Researcher: The target is a DinB family protein, or possibly one domain of it: MEGGPMPTLVNQEAHGDEAGALLGFLDAQRGAVRRTLHGLTDEQAALKPSASELSLFGVLKHVAEVELGWVEDAKQVPHSIPRDHSNYHLSFEPEEGRATVKDVLAFWDEAAAETEKFIRSLPDLNGTFPLPPAPWFPKGSVRSMRFLLLTLIQEFARHAGHADIVRETIDGKTAFELIDAAAAGR

The starting minibinder is: SSEEKLNFFNTAFIYIVHHGDPEMMEKYPEIVEELEEYIDELDEDDENYEELKKLLKNFKKYAKML

Folding the sequences together gives this model.
């Protein structure tokens, strides 16, 4: 399994280091999603066992693209993988270079490394970036880097919960079994 | 214009469905109602009519899925 360690718990709290603490929580949530793919074939990862039509492959690709896109917004650079309502199905489907679980894990590892590099380059998390013009964003609306990290943590934790249920439905394995398997290298 | 509305509603779609922005997610019912009302009043011959209907359908689909 590529993409750095598969943490199941936040290691020791980084006292006096807000960025380190939030990055640690974020990485734990990435691990929670990643472990649900452990030991599955690509065919199993593509199964959609619930009415939601969500697959483990789709969850994995979705969260990787969410991280990349949010961080690109924070950097104020164009999205390298643009999505809108008309092409959004592609966020959940195989694409060249991101066609397998292994490919998507490698893609997410790169996005995660860029997140850490970007956040660590900042003097603190109080900096902001603008929201796009729209009626539901009051004029001058911004998001802070702190909000960015909190939102990613929340988003990934919610989807990790979805992924746990999907995984259990596929082969009966639960989060604690997968945590144990990851620790044993299985 | 209908093009401007399409751009605005696409922005809402991305921030609610894709980004999962918690403040925008709370606005989902209001935004969907606004989109429905706009489509109901829009001329069916408008060049963006079908695209706005597709946006609404996808908005609901992915909000339910995710």
């Amino acid at each position: 399994m590529e993409g750095g360690p598969m943490p199941t718990l936040v290691n020791q709290e980084a006292h006096g280091d807000e960025a380190g603490a939030l990055l640690g929580f974020l990485d734990a949530q990435r691990g929670a999603v990643r472990r649900t793919l452990h030991g599955l074939t690509d065919e199993q990862a593509a199964l959609k066992p619930s009415a939601s039509e969500l697959s483990l492959f789709g969850v994995l690709k979705h969260v990787a693209e969410v991280e990349l896109g949010w961080v690109e917004d924070a950097k104020q650079v164009p999205h390298s993988i643009p999505r809108d309502h008309s092409n959004y199905h592609l966020s959940f489907e195989p694409e060249e270079g991101r066609a397998t679980v292994k490919d998507v894990l490698a893609f997410w590892d790169e996005a995660a490394a860029e997140t850490e590099k970007f956040i660590r380059s900042l003097p603190d998390l109080n900096g902001t970036f603008p929201l796009p013009p729209a009626p539901w964003f009051p004029k001058g609306s911004v998001r802070s880097m702190r909000f960015l990290l909190l939102t990613l943590i929340q988003e990934f934790a919610r989807h990790a919960g979805h992924a746990d249920i999907v995984r259990e439905t596929i082969d009966g394995k639960t989060a604690f079994e997968l945590i144990d398997a990851a620790a044993a290298g299985r | 214009s209908s093009e401007e509305k399409l751009n605005f509603f696409n922005t809402a779609f991305i921030y609610i469905v894709h980004h999962g922005d918690p403040e925008m997610m709370e606005k989902y019912p209001e935004i969907v109602e606004e989109l429905e009302e706009y489509i109901d009043e829009l001329d069916e011959d408008d060049e963006n009519y079908e695209e706005l209907k597709k946006l609404l359908k996808n908005f609901k689909k992915y909000a339910k899925m995710l």

Modeller: Every structure and binding effect here is a computed prediction, not a measurement.

Researcher: What happens with tryptophan in place of the binder's His19 and threonine in place of Asn58?

Modeller: That mutant is predicted to bind worse. In helix 1, Trp19 still lies against target Gly69 and Trp70 and reaches His79, but loses histidine's hydrogen bond to Asp73. In helix 3, Thr58 touches target His85 without asparagine's bond to its backbone. Either lost bond could matter.

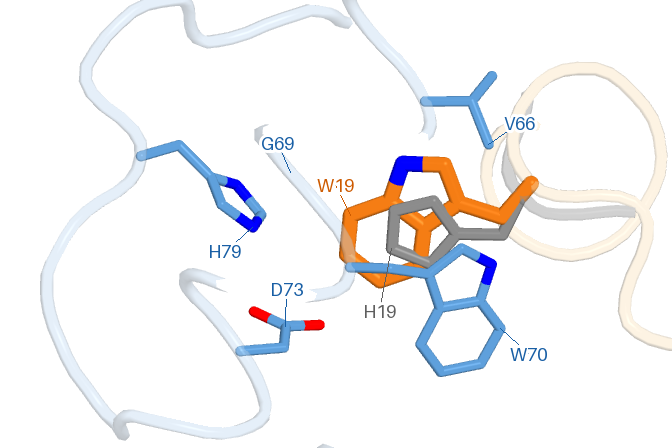
Tryptophan in place of His19 near target Trp70, Asp73 and His79, with the old side chain gray, the new orange and the target blue. Here and below, any dashes link polar atoms that lie close in one sampled model; some don't hold up in repeat predictions, and the text doesn't count them.

Researcher: And leucine in place of Phe8, tryptophan in place of Tyr15 and asparagine in place of Leu66?

Modeller: The modelled interaction gets weaker. In helix 1, Leu8 loses target Pro133, while Trp15 keeps tyrosine's nonpolar neighbors but drops the hydrogen bond to target Asp73. At the binder's tip, polar Asn66 gives up leucine's packing against target His62, Tyr88, Phe92 and His159.

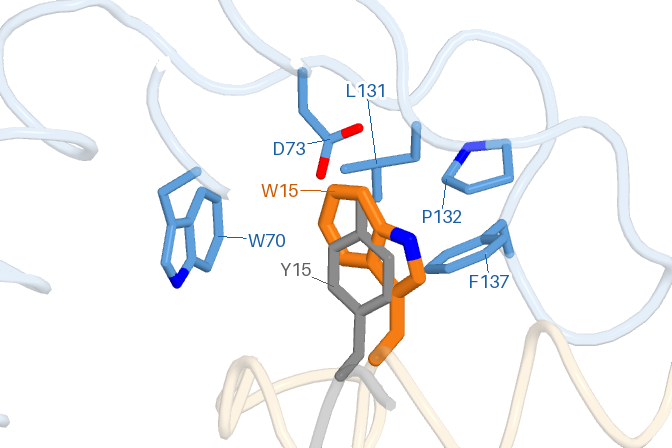
Tryptophan in place of Tyr15 among target Trp70, Asp73 and Phe137.

Researcher: What about lysine in place of Phe8, aspartate in place of Glu34 and leucine in place of Lys54?

Modeller: This one is predicted to bind better and becomes the parent sequence. Lys8 still rests on target Pro135 and Trp136, and now hydrogen-bonds to the Pro133 backbone. Asp34, in helix 2, preserves the bond to target Trp136, and the binder's Leu54, in helix 3, moves from target Ser86 to His85. No single swap can take the credit.

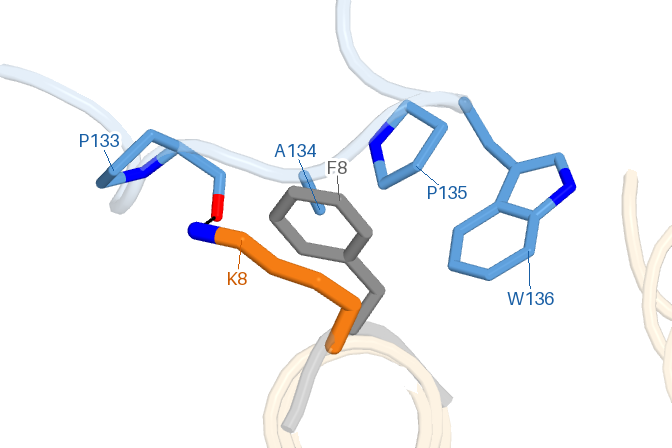
Lysine in place of Phe8 beside target Pro133, Pro135 and Trp136.

Researcher: In helix 2, aspartate in place of Glu23 and arginine in place of Lys27?

Modeller: The pair is computed to be unfavorable. Asp23 keeps the salt bridge to target Arg143, and Arg27 packs against target Trp136 and bonds to its backbone, where lysine only grazed it. However, the binder's Pro22, Glu30 and Leu66 each lose a contact, which may outweigh that gain.

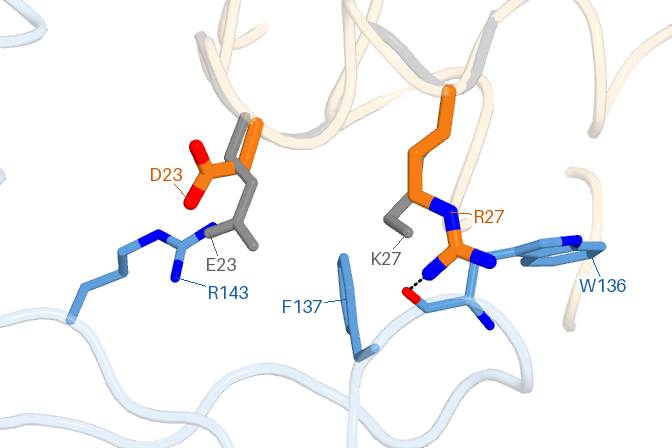
Aspartate in place of Glu23 and arginine in place of Lys27 near target Trp136 and Arg143.

Researcher: How about glutamate in place of Lys8, aspartate in place of Asn10 and leucine in place of Met65?

Modeller: By the model, it is less likely to bind. Glu8 cannot donate lysine's hydrogen bond to target Pro133. Asp10, in helix 1, keeps its bonds to target His85 but brings negative charge close to Asp84. Leu65, late in helix 3, touches target Leu54 and Phe92 as methionine did.

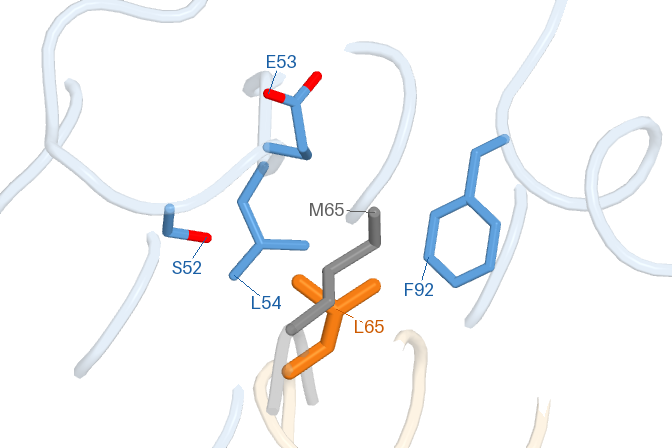
Leucine in place of Met65 beside target Leu54 and Phe92.

Researcher: And aspartate in place of both Glu23 and Glu51?

Modeller: The modelled interaction gets stronger, so both swaps join the parent sequence. The contacts don't explain why. Asp23 only brushes target Arg143, losing the salt bridge, and Asp51 in helix 3 rests on target His85 without glutamate's hydrogen bond. Neither link seems essential.

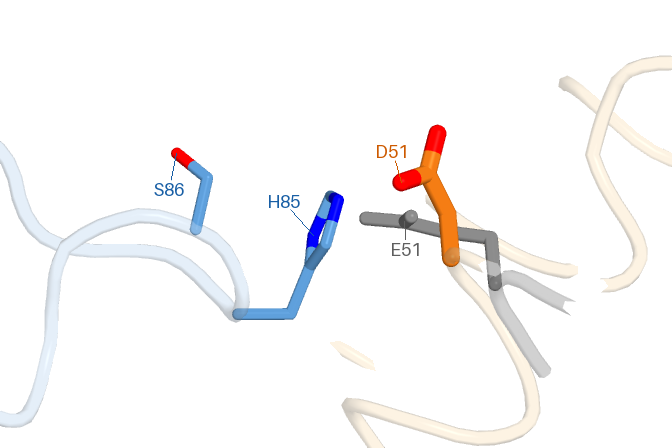
Aspartate in place of Glu51 near target His85 and Ser86.

Researcher: What does aspartate in place of Asn10 do alongside glutamate in place of the binder's Leu54?

Modeller: Predicted binding is about the same, and the parent sequence stays. Asp10 retains both bonds to target His85 despite the like charge of Asp84, while Glu54 all but leaves His85. The binder's Tyr15 also loses its bond to target Asp73, at no evident net cost.

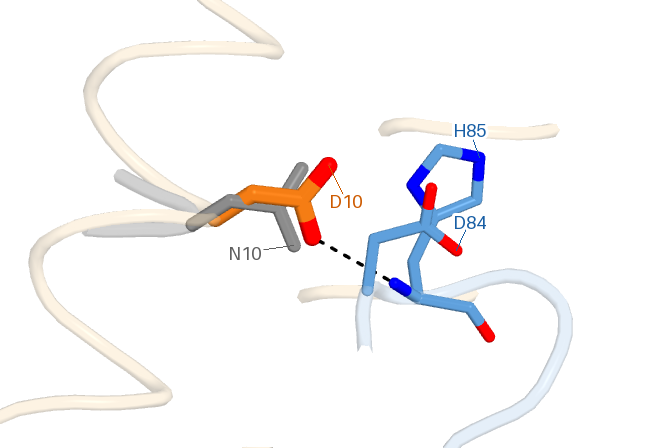
Aspartate in place of Asn10 beside target Asp84 and His85.

Researcher: What about tryptophan in place of Phe13, arginine in place of Tyr15 and valine in place of Met24?

Modeller: That mutant is predicted to bind far more weakly. Trp13, in helix 1, loses phenylalanine's hold on target Tyr88. Arg15 gains a bond to the target's Pro132 backbone, but abandons Trp70 and Asp73 and sits near Arg143, another positive charge. In helix 2, the shorter Val24 keeps target Phe137 but misses Leu131.

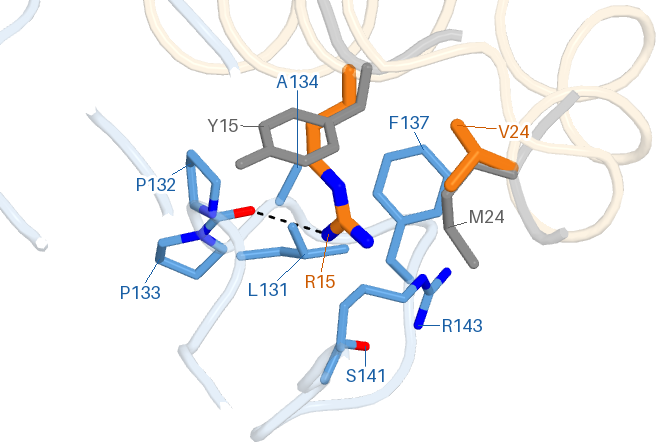
Arginine in place of Tyr15 and valine in place of Met24 near target Leu131, Phe137 and Arg143.

Researcher: Isoleucine in place of Phe9, with arginine in place of Glu30?

Modeller: Together they are computed to be strongly unfavorable. Phe9 in helix 1 and Glu30 in helix 2 both lie against target Trp136, and neither replacement keeps a steady target contact. Enclosing that large ring from both helices probably helps anchor the binder.

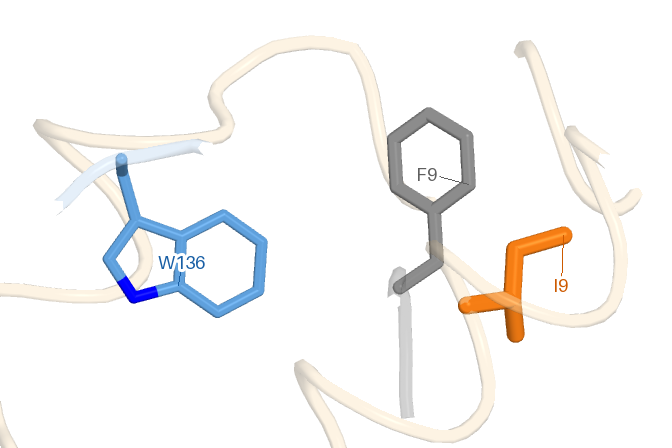
Isoleucine in place of Phe9 near target Trp136.

Researcher: And glutamate in place of Lys8, aspartate in place of Asn10 and serine in place of Asp34?

Modeller: It is predicted to bind worse. Glu8 trades the bond to target Pro133 for a backbone bond to Trp136, and Asp10 again sits by target Asp84. Ser34, perhaps too short, loses aspartate's bond to target Trp136.

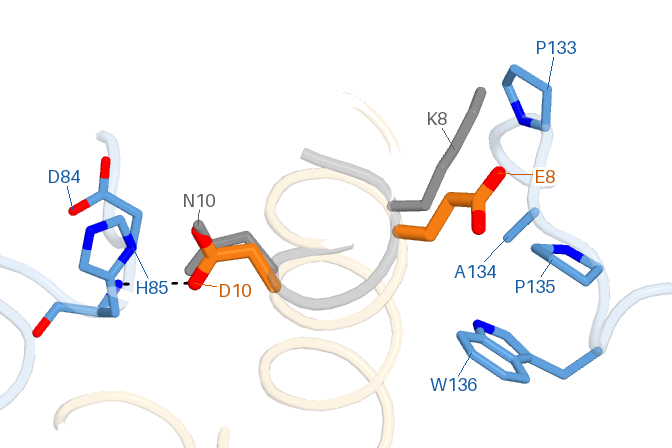
Glutamate in place of Lys8 and aspartate in place of Asn10 near target Asp84, His85 and Trp136.

Researcher: How does leucine in place of Met24 fare with glutamate in place of the binder's Leu54?

Modeller: The modelled interaction is essentially unchanged, so neither swap is kept. Leu24 holds target Phe137 but not Leu131, and Glu54 rests on target His85 as leucine did. Methionine's extra reach appears dispensable.

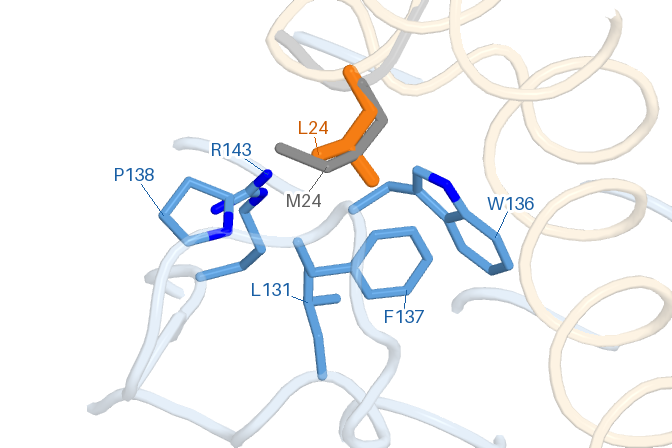
Leucine in place of Met24 near target Leu131 and Phe137.

Researcher: Methionine in place of Ala12 and leucine in place of Asn58?

Modeller: This mutant is much less likely to bind, by the model. In helix 1, Met12 adds target Pro135 to alanine's contact with Trp136, but the binder's Lys8 and Phe9 both lose Trp136, suggesting crowding. Leu58 touches target His85 but cannot hydrogen-bond to its backbone as asparagine does.

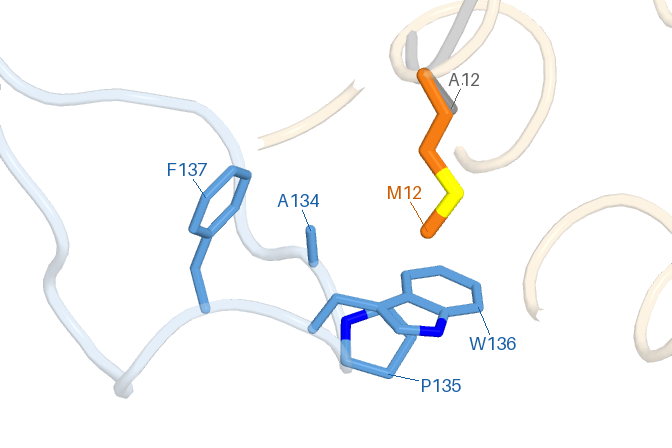
Methionine in place of Ala12 beside target Pro135 and Trp136.

Researcher: What about aspartate in place of Asn10, glutamate in place of Tyr15 and glutamate in place of Asp51?

Modeller: The modelled interaction gets much weaker. Asp10 keeps its bonds to target His85, and Glu51 regains one. Glu15, though, retains only target Phe137, losing Trp70, Asp73, Leu131 and Pro132, and the binder's His19 lets go of Asp73 too. Putting charge in this largely nonpolar patch is the likeliest cause.

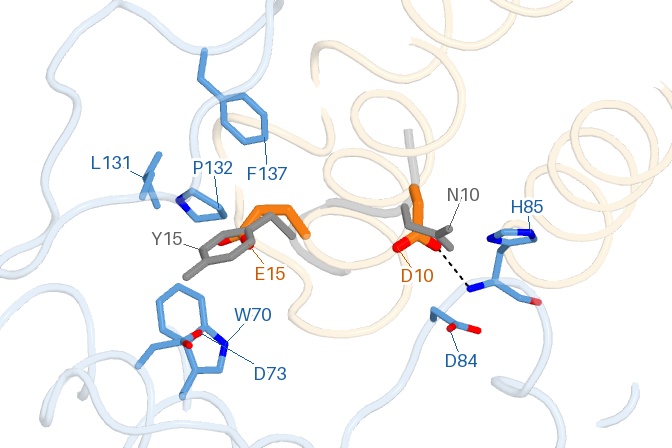
Aspartate in place of Asn10 and glutamate in place of Tyr15 near target Trp70, His85 and Phe137.

Researcher: And glutamate in place of Lys8 with lysine in place of the binder's Leu54?

Modeller: Predicted binding hardly shifts, leaving the parent sequence as it is. Glu8 loses the bond to target Pro133 but stays on Pro135 and Trp136, and Lys54 still touches target His85. The Pro133 bond therefore looks optional.

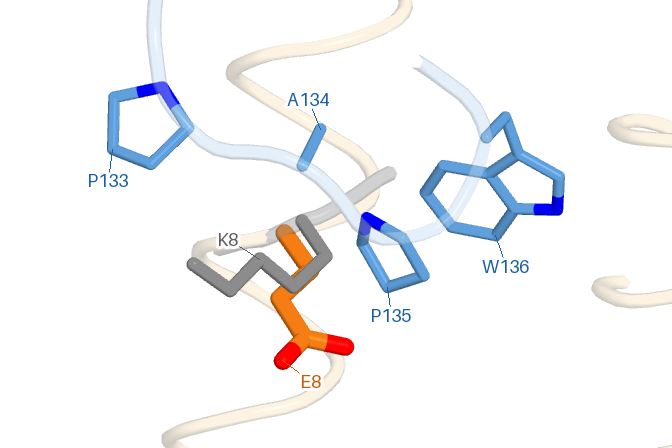
Glutamate in place of Lys8 beside target Pro133, Pro135 and Trp136.

Researcher: Arginine in place of both Ala12 and Met65, plus phenylalanine in place of Leu66?

Modeller: It is predicted to bind far worse, and the model cannot place it reliably, so the new contacts are unknown. Arginine may crowd target Trp136 where alanine fitted, or suit target Leu54 and Phe92 less than methionine. Phenylalanine may be too bulky for leucine's spot among target His62, Phe92 and His159.

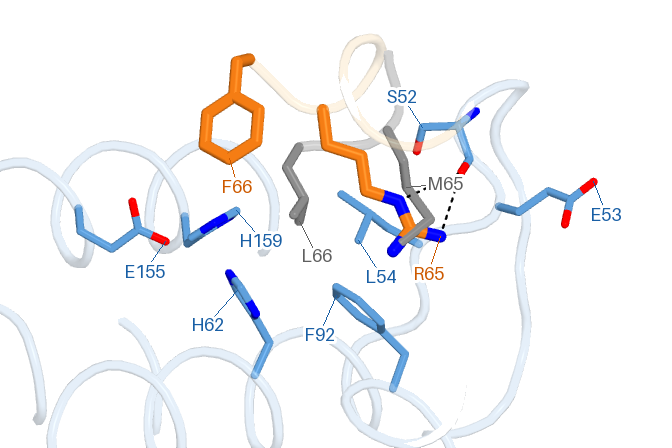
Arginine in place of Met65 and phenylalanine in place of Leu66 near target Leu54, His62 and Phe92.

Researcher: In helix 3, arginine in place of Leu55 and glutamate in place of Tyr62?

Modeller: These are computed to be highly unfavorable, with no trustworthy bound arrangement. In the parent sequence, Leu55 lies against target His85, and Tyr62 against target Tyr88 and Phe92. Charged replacements plausibly spoil that packing.

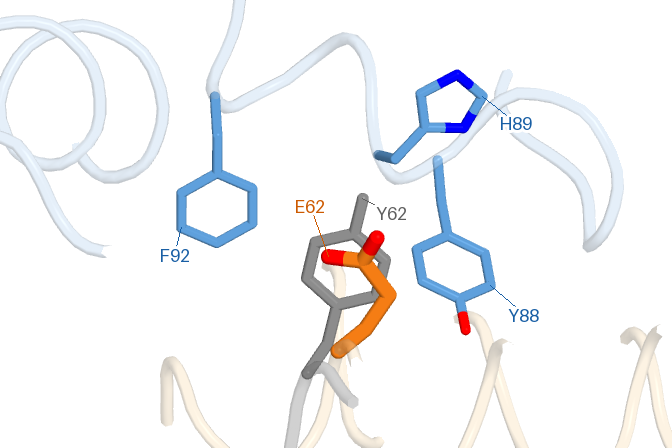
Glutamate in place of Tyr62 near target Tyr88, His89 and Phe92.

Researcher: Which design comes out best overall?

Modeller: The one carrying Lys8, Asp23, Asp34, Asp51 and Leu54. It has a confidently modelled interface and is predicted to bind more tightly than the start: SSEEKLNKFNTAFIYIVHHGDPDMMEKYPEIVEDLEEYIDELDEDDENYEDLKLLLKNFKKYAKML

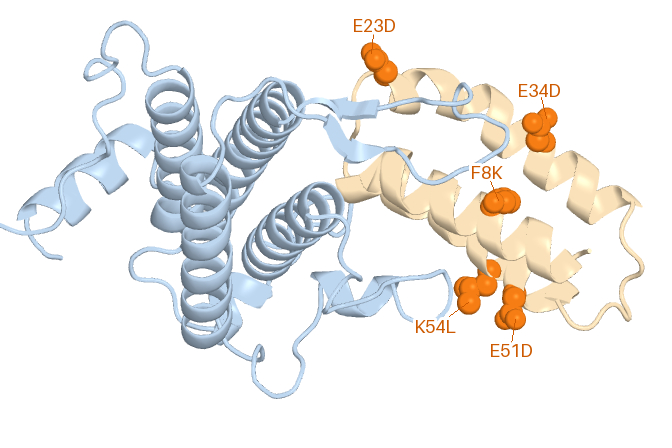
The final complex, with the target pale blue, the binder pale orange and the changed side chains as orange spheres.

Researcher: What does this target want from a binder?

Modeller: The swaps came in groups, so individual roles are inferred. The predictions favor enclosing target Trp136 with aromatic Phe9, small Ala12, Glu30 and a hydrogen-bonding acid at 34. They favor Tyr15 against target Trp70 and Phe137, His19 bonding to target Asp73, and Asn58 bonding to the target's His85 backbone. Target Tyr88 and Phe92 seem to suit aromatic Phe13 and Tyr62, with nonpolar Met65 and Leu66 alongside.

Binder positions 8, 10, 24 and 54 allow some variation, although both mutants combining acids at 8 and 10 are predicted to bind worse. The predictions argue most against charge at binder positions 15, 55, 62 and 65, bulk at 12, and losing the packing around target Trp136.